Design review of a minibinder against a bacterial ATP-citrate synthase/succinyl-CoA ligase C-terminal domain-containing protein

Target sequence: MVENGFRIILADENVKAILINIFGGILRCDVLAEGVVQAARKTGITVPVVIRMEGTNVEEGRQILADSGLNLITANDLKDAAGKIADIVQ

Starting binder, 68 residues: REDDRVAILNIFENEDDELALAIDAFSEEAPEPFPPLFREGISEELLEEAEEQTREVREDFLERVREQ

In silico complex, binder last:
């Protein structure tokens, strides 16, 4: 699912940044973070990615992203994510 | 810059415990977010929440850009 989402987005050359917004009260953020890492590796992401996570196991998810060796930027909330995205695309 | 787009990949659980996906995009220049790029596994109720968060992100993005 995440991999296909990246492929759809990257078909548009005008996209200069991606925000991944994971939300839901019970979502397992560690599982989704692993999915994001695998999808990013498979698709060869060429633009910065900011990730906001809400759910369960958020800190585990952050660790997975940090340990991936990929330049995946985490945000604490939607406002933080928006600010980081704005700084990237300027 | 003028046509630079930000894509948002919204990921959440639907009623069947499967992942739902909503892909949207916006830019500084466009007055509204672009039409939906993709929807999968999403009910109308969940779509409204995803659209609201997309609008919130766009508004915060524009505020930050305009401060500079």
């Amino acid at each position: 699912m995440v991999e296909n989402g990246f492929r759809i987005i990257l078909a548009d050359e005008n996209v200069k940044a991606i925000l991944i917004n994971i939300f839901g009260g019970i979502l397992r953020c560690d599982v989704l973070a692993e999915g994001v890492v695998q999808a990013a590796r498979k698709t060869g992401i060429t633009v910065p990615v900011v990730i906001r996570m809400e759910g369960t196991n958020v800190e585990e998810g952050r660790q997975i992203l940090a340990d991936s060796g990929l330049n995946l930027i985490t945000a604490n909330d939607l406002k933080d994510a928006a600010g980081k995205i704005a700084d990237i695309v300027q | 810059r003028e046509d630079d787009r930000v894509a948002i990949l919204n990921i959440f659980e639907n009623e069947d415990d499967e992942l739902a996906l909503a892909i949207d995009a916006f830019s500084e220049e466009a007055p509204e977010p672009f039409p939906p790029l993709f929807r999968e596994g999403i009910s109308e109720e969940l779509l409204e929440e995803a659209e609201e968060q997309t609008r919130e992100v766009r508004e915060d993005f524009l505020e930050r850009v305009r401060e500079q």

The site centres on a target strand running from A17 to I22, which pairs with the binder's first strand through backbone hydrogen bonds. The binder's second and third strands meet the target's N-terminal helix, and its helix lies along the target's C-terminal helix. All structures and binding outcomes here are computed, not measured.

Each round makes replacements in the template, the best design so far. Residues belong to the binder unless identified as the target's.

Round 1. For binding to the target, L9→E, N10→Q, I23→T and E40→D are predicted to be harmful. E9 keeps the strand pairing but puts a carboxylate against target V2, G5 and F6, while T23 loses target G5 and I8. Polar groups on this nonpolar patch are a plausible cause. Q10 still hydrogen-bonds to target N21.

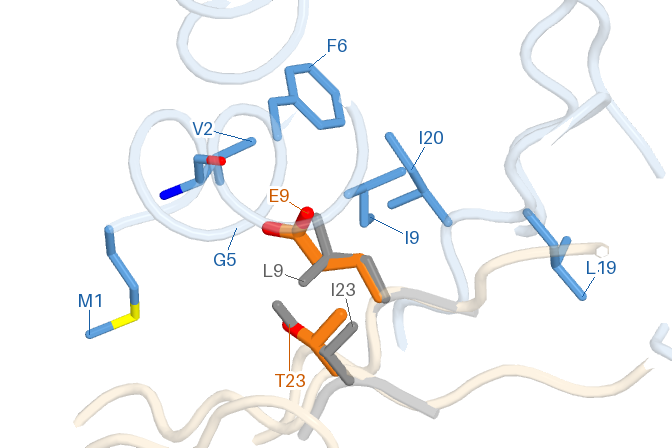
L9→E and I23→T near target V2, G5, F6 and I9, with old side chains gray, new ones orange and target residues blue. Here and below, any dashes link polar atoms that lie close in one sampled model; the text follows the consensus of the predictions, so the two can differ.

Round 2. With I23→L and Q53→F present, the binder's hold on the target is expected to stay about the same. L23 still covers target I8 and I9. F53 gives up hydrogen bonds to target N21 and R52 and rests against target L19, N21 and L78, so those bonds appear replaceable. The template is unchanged.

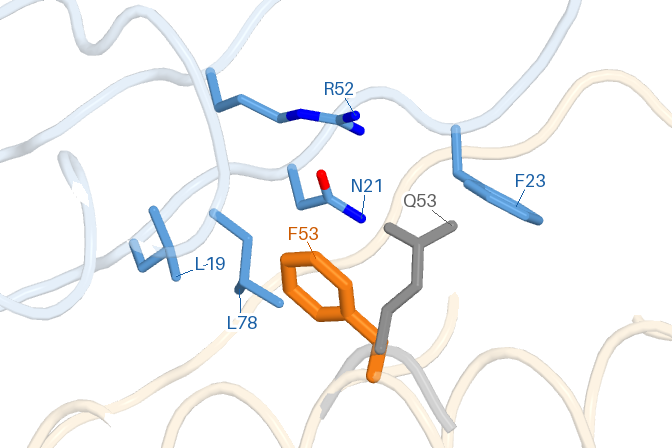
Q53→F among target L19, N21, R52 and L78.

Round 3. Were the binder to take on E49→R and V65→I, the predicted result would be essentially no change in binding. Position 49 touches target F23 with either charge, and I65 makes fuller contact with target A86 than valine does. Neither replacement is kept.

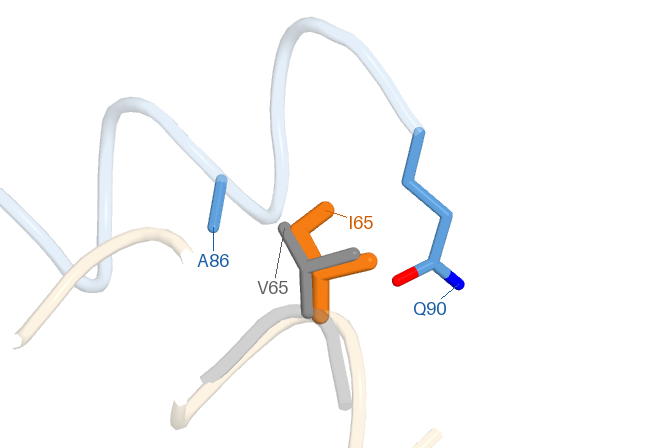
V65→I beside target A86 and Q90.

Round 4. The variant with R5→L, A7→I, L19→I and F61→L is expected to bind far less avidly than the template. It cannot be placed reliably on the target, so only the old contacts offer clues. Leucine cannot reproduce the salt bridge from R5 to target D12, and isoleucine may be too bulky where A7 fits against target I9 and V15.

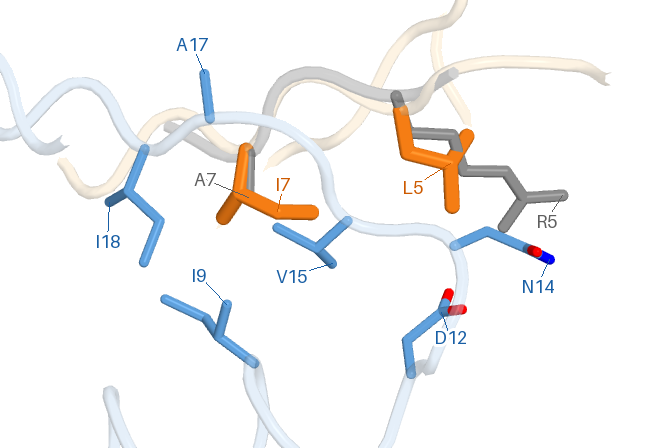
R5→L and A7→I with target I9, D12, N14 and V15.

Round 5. Together, I11→Y, F12→Y, F61→G and R64→F render the binder far less potent in predicted binding. G61 removes the ring lying on target I85, A86 and V89, and may weaken the helix. F64 forfeits the salt bridge to target D87, and Y11 loses target L32. Any of these could contribute.

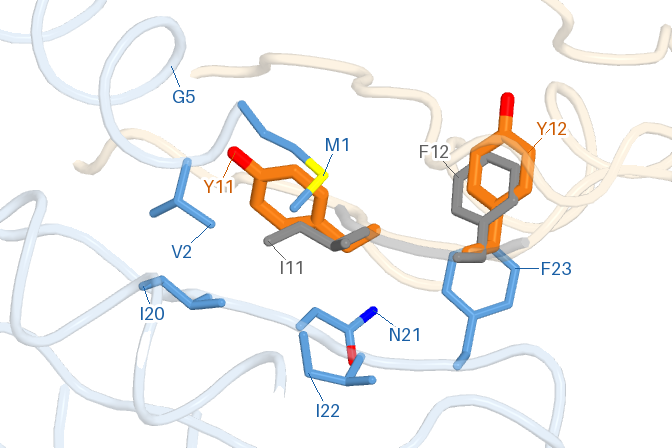
I11→Y and F12→Y near target V2, I22 and F23.

Round 6. For modelled binding, N10→A with E49→I is detrimental. Alanine cannot make the side-chain hydrogen bond to target N21 and only grazes target F23, while Q53 loses target F23 and R52. Because I49 still meets target F23, position 10 is the likelier cause.

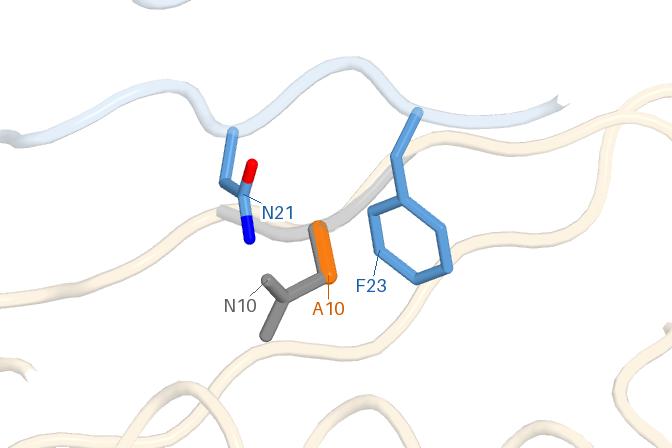
N10→A beside target N21 and F23.

Round 7. Provided N10→H and V65→R are present, the binder's hold is predicted to tighten. H10 preserves the hydrogen bond to target N21, and the long R65 side chain lies against target A86 and Q90, which valine hardly reaches. That reach may help, although the two effects cannot be separated. Both replacements enter the template.

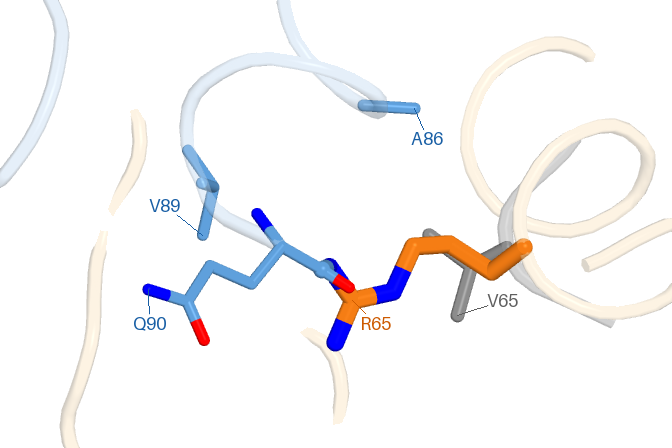
V65→R near target A86, V89 and Q90.

Round 8. Were the binder to adopt H10→F, E18→R, S27→L and R65→V, a large loss of binding would be expected. F10 touches target N21 and F23 but cannot supply the hydrogen bond, and V65 withdraws from target Q90. These losses may explain the drop, though R18 and L27, both away from the interface, could act through the fold.

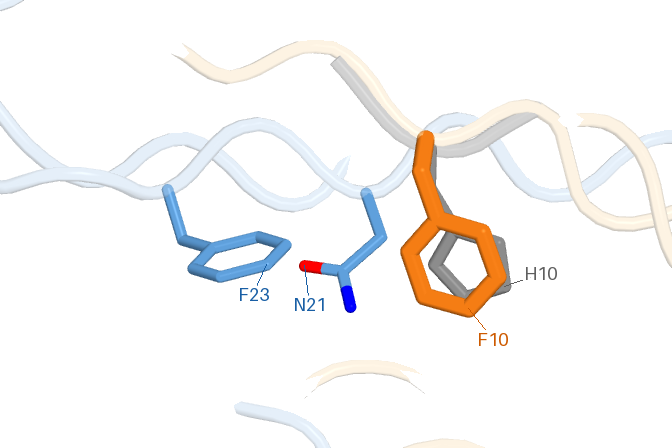
H10→F beside target N21 and F23.

Round 9. The variant with D4→T, I8→V, H10→T and E13→T is predicted to bind less avidly than the template. T4, V8 and T13 retain target K16, L19 and L27 respectively. T10 is polar but makes no hydrogen bond to target N21, perhaps because it is too short. R65 also slips off target Q90.

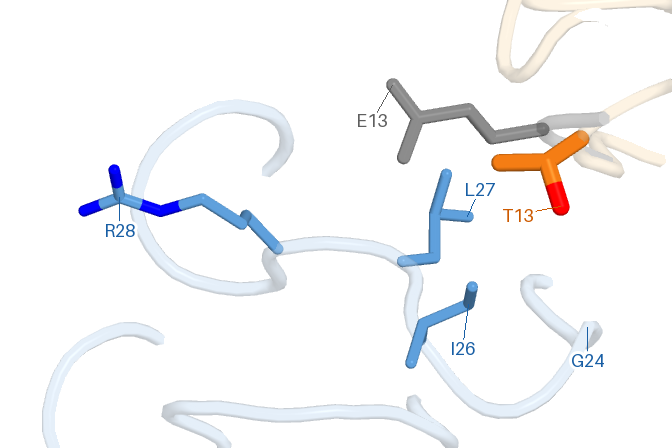
E13→T near target I26, L27 and R28.

Round 10. The set R1→G, F12→Q, F38→Y and D60→A makes the binder more potent in computed binding. Q12 stays against target F23, hydrogen-bonds to its backbone and reaches target G24, while Q53 regains its bond to target R52. Y38 and A60 keep the same partners, and G1 has none. The new contacts may contribute, but no replacement is tested alone. All four are carried forward.

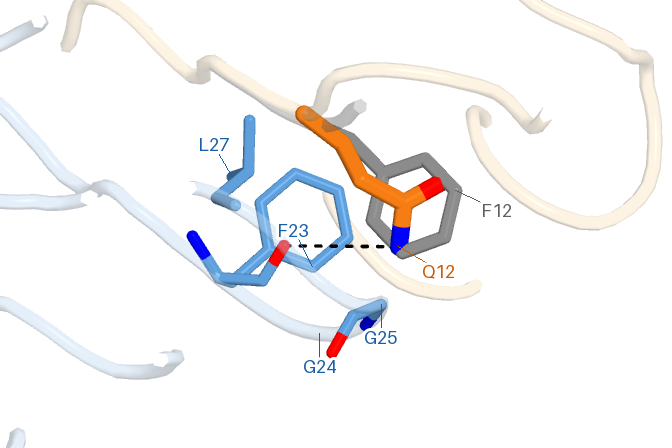
F12→Q beside target F23, G24, G25 and L27.

Round 11. For binding to the target, L9→D and R65→A are predicted to be very harmful. D9 keeps the strand pairing but sets a charge against target I9, and A65 loses the hydrogen bond to the backbone of target A86. Taken with round 1, this suggests that position 9 tolerates acids poorly, probably because burying a carboxylate strips away its water.

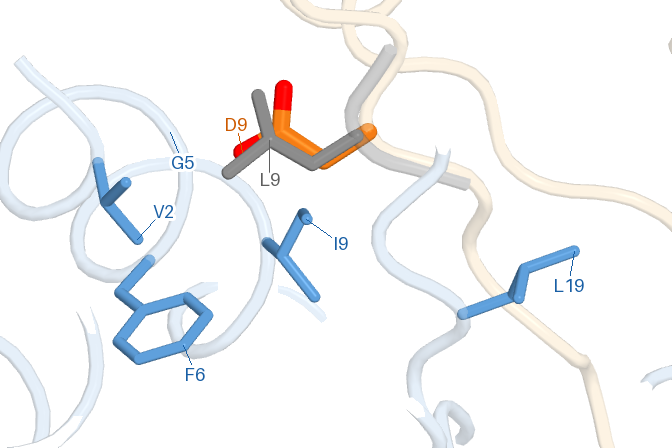
L9→D among target G5, F6, I9 and L19.

Round 12. With L37→Q and R65→F in place, the modelled hold stays about level. Position 37 only brushes target I8 either way. F65 loses the bond to target A86 but lies on target V89 and Q90, and Q68 gains a hydrogen bond to target Q90, which may compensate. The template stands.

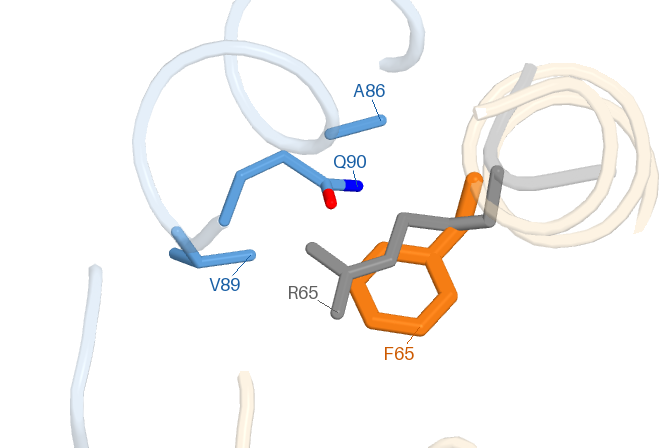
R65→F near target A86, V89 and Q90.

Round 13. Were the binder to take on D4→Q and Q53→G, predicted binding would scarcely change. Q4 still meets target K16. G53 loses the hydrogen bonds to target N21 and R52 and nearly all its packing, so, as in round 2, the well-connected Q53 seems to add little. Neither replacement is adopted.

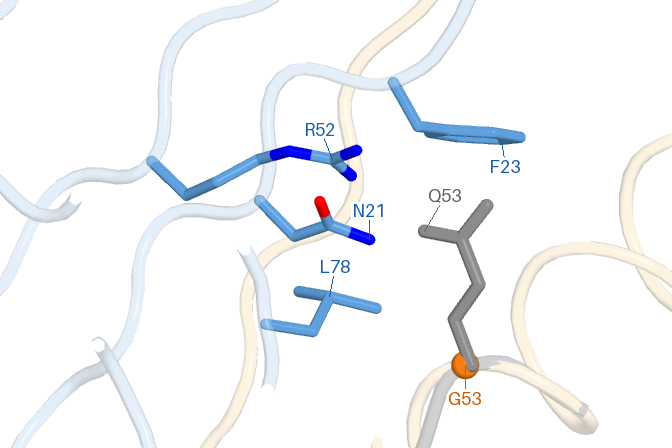
Q53→G among target N21, F23, R52 and L78.

Round 14. The variant with Y38→F, L46→P, E49→N and R64→K is expected to bind less avidly than the template. K64 keeps the positive charge but misses the salt bridge to target D87. Positions 46, 49 and 50 all lose target F23, possibly because proline distorts the helix. Either effect could be responsible, while F38 still touches target I8.

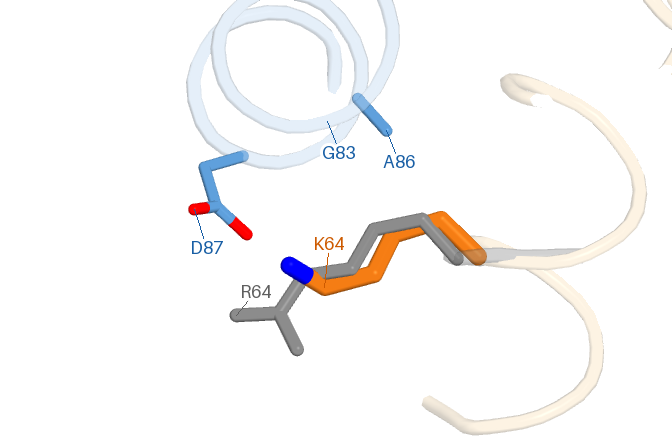
R64→K beside target G83, A86 and D87.

Round 15. E13→Q and E52→R leave the binder about as potent in predicted binding. Q13 keeps target L27 and adds target I26 to no evident benefit, and position 52 has no lasting contact before or after. The template is retained.

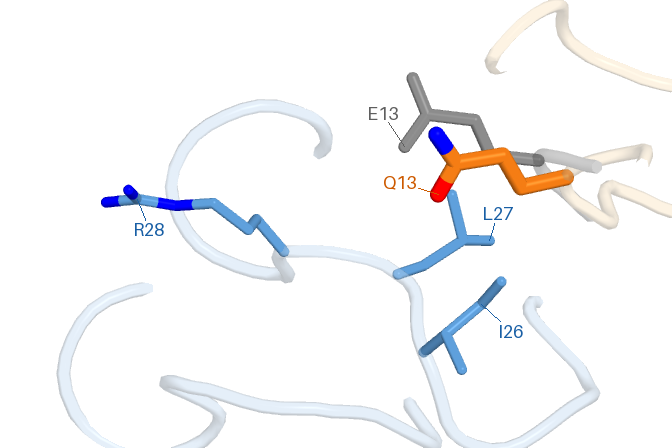
E13→Q near target I26, L27 and R28.

Round 16. For computed binding, E13→V and A60→D are inconsequential and are not kept. V13 still touches target L27, and D60 touches target K79 as alanine does. Restoring the aspartate at no apparent cost suggests that A60 is not the main source of the gain in round 10.

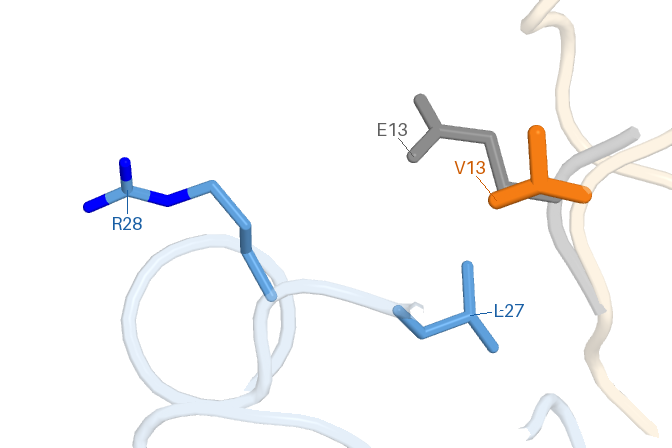
E13→V beside target L27 and R28.

Round 17. Provided L37→S and L46→Q are present, the binder's hold is expected to tighten. The leucines only skim target I8 and F23 respectively, their successors make no stable contact, and Q12 loses its bond to the backbone of target F23. The contacts do not explain the gain, though polar residues may suit these peripheral positions. Both join the template.

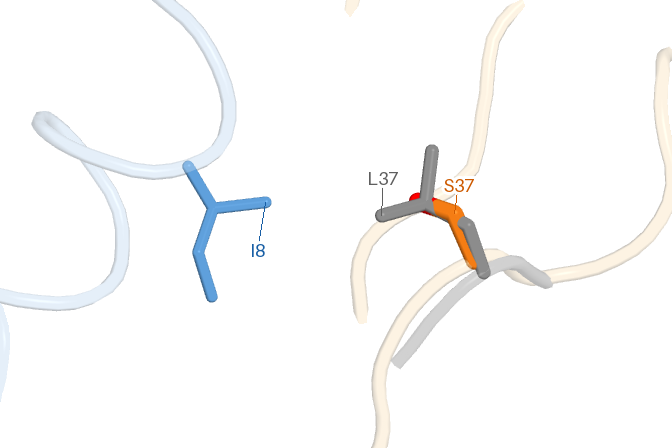
L37→S with target I8.

Round 18. Were the binder to adopt I8→Y and Y38→L, the predicted result would be a large loss of binding. Y8 keeps target L19 and adds a hydrogen bond to target N21, but Q53 loses target F23 and R52, and E56 loses target L78. The large ring may displace the binder's helix. L38 still meets target I8, though its smaller surface could also matter.

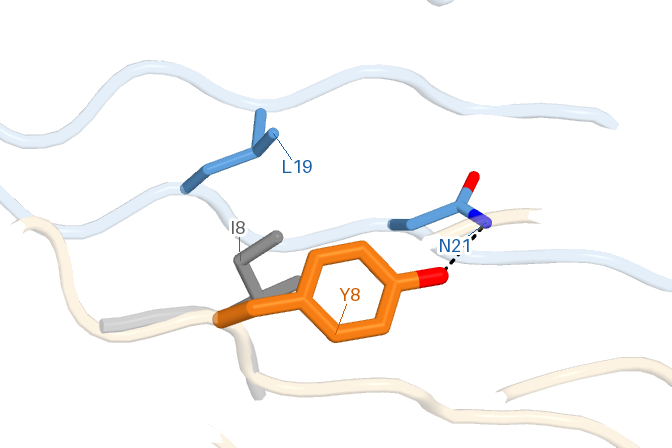
I8→Y beside target L19 and N21.

Round 19. The variant with D17→G, E18→R, L21→V and A60→Y is predicted to bind about as well as the template. Positions 17 and 18 stay off the interface, V21 keeps target M1, and Y60 keeps target K79. L19 loses target L32 without an evident penalty. None of the four is kept.

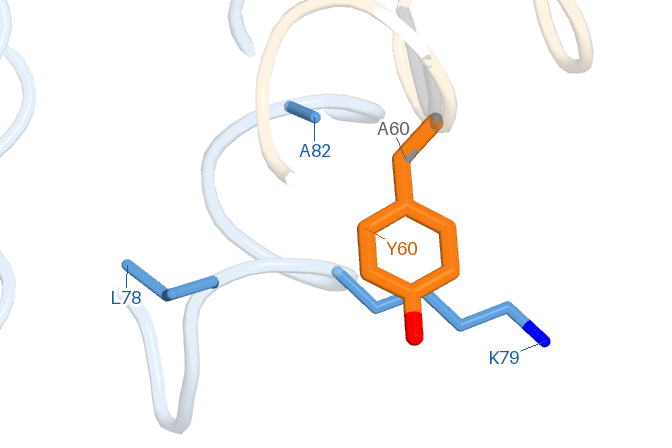
A60→Y near target L78, K79 and A82.

The best design is the template from round 17, which carries R1→G, N10→H, F12→Q, L37→S, F38→Y, L46→Q, D60→A and V65→R. It is predicted to bind far better than the starting binder, and its interface is modelled with confidence.

Final sequence: GEDDRVAILHIQENEDDELALAIDAFSEEAPEPFPPSYREGISEEQLEEAEEQTREVREAFLERRREQ

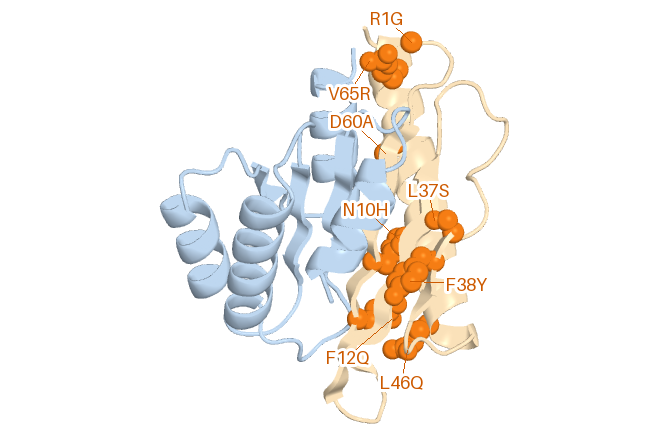
The final complex, with the target pale blue, the binder pale orange and side chains that differ from the start as orange spheres.

The predictions favor a binder whose first strand pairs with the target through positions 5, 7, 9 and 11. Because replacements come in groups, the side-chain preferences are inferences. The better designs keep R5 for target D12, a small A7, and aliphatic I8, L9 and I11, with isoleucine or leucine at 23 covering target I8 and I9. Position 10 appears to need a hydrogen bond to target N21, as histidine or asparagine supplies.

Along the helix, the predictions favor F61 against target I85 and A86, R64 paired with target D87, and a large residue at 65, either arginine or phenylalanine. Positions 13, 53 and 60 accept varied chemistry, and polar residues at 37 and 46 do well together. The choices to avoid, all found in designs with weaker predicted binding, are acids at 9, aromatics at 8 or 11, added bulk at 7, proline in the helix, and the loss of R5, F61, R64 or the hydrogen bond from position 10.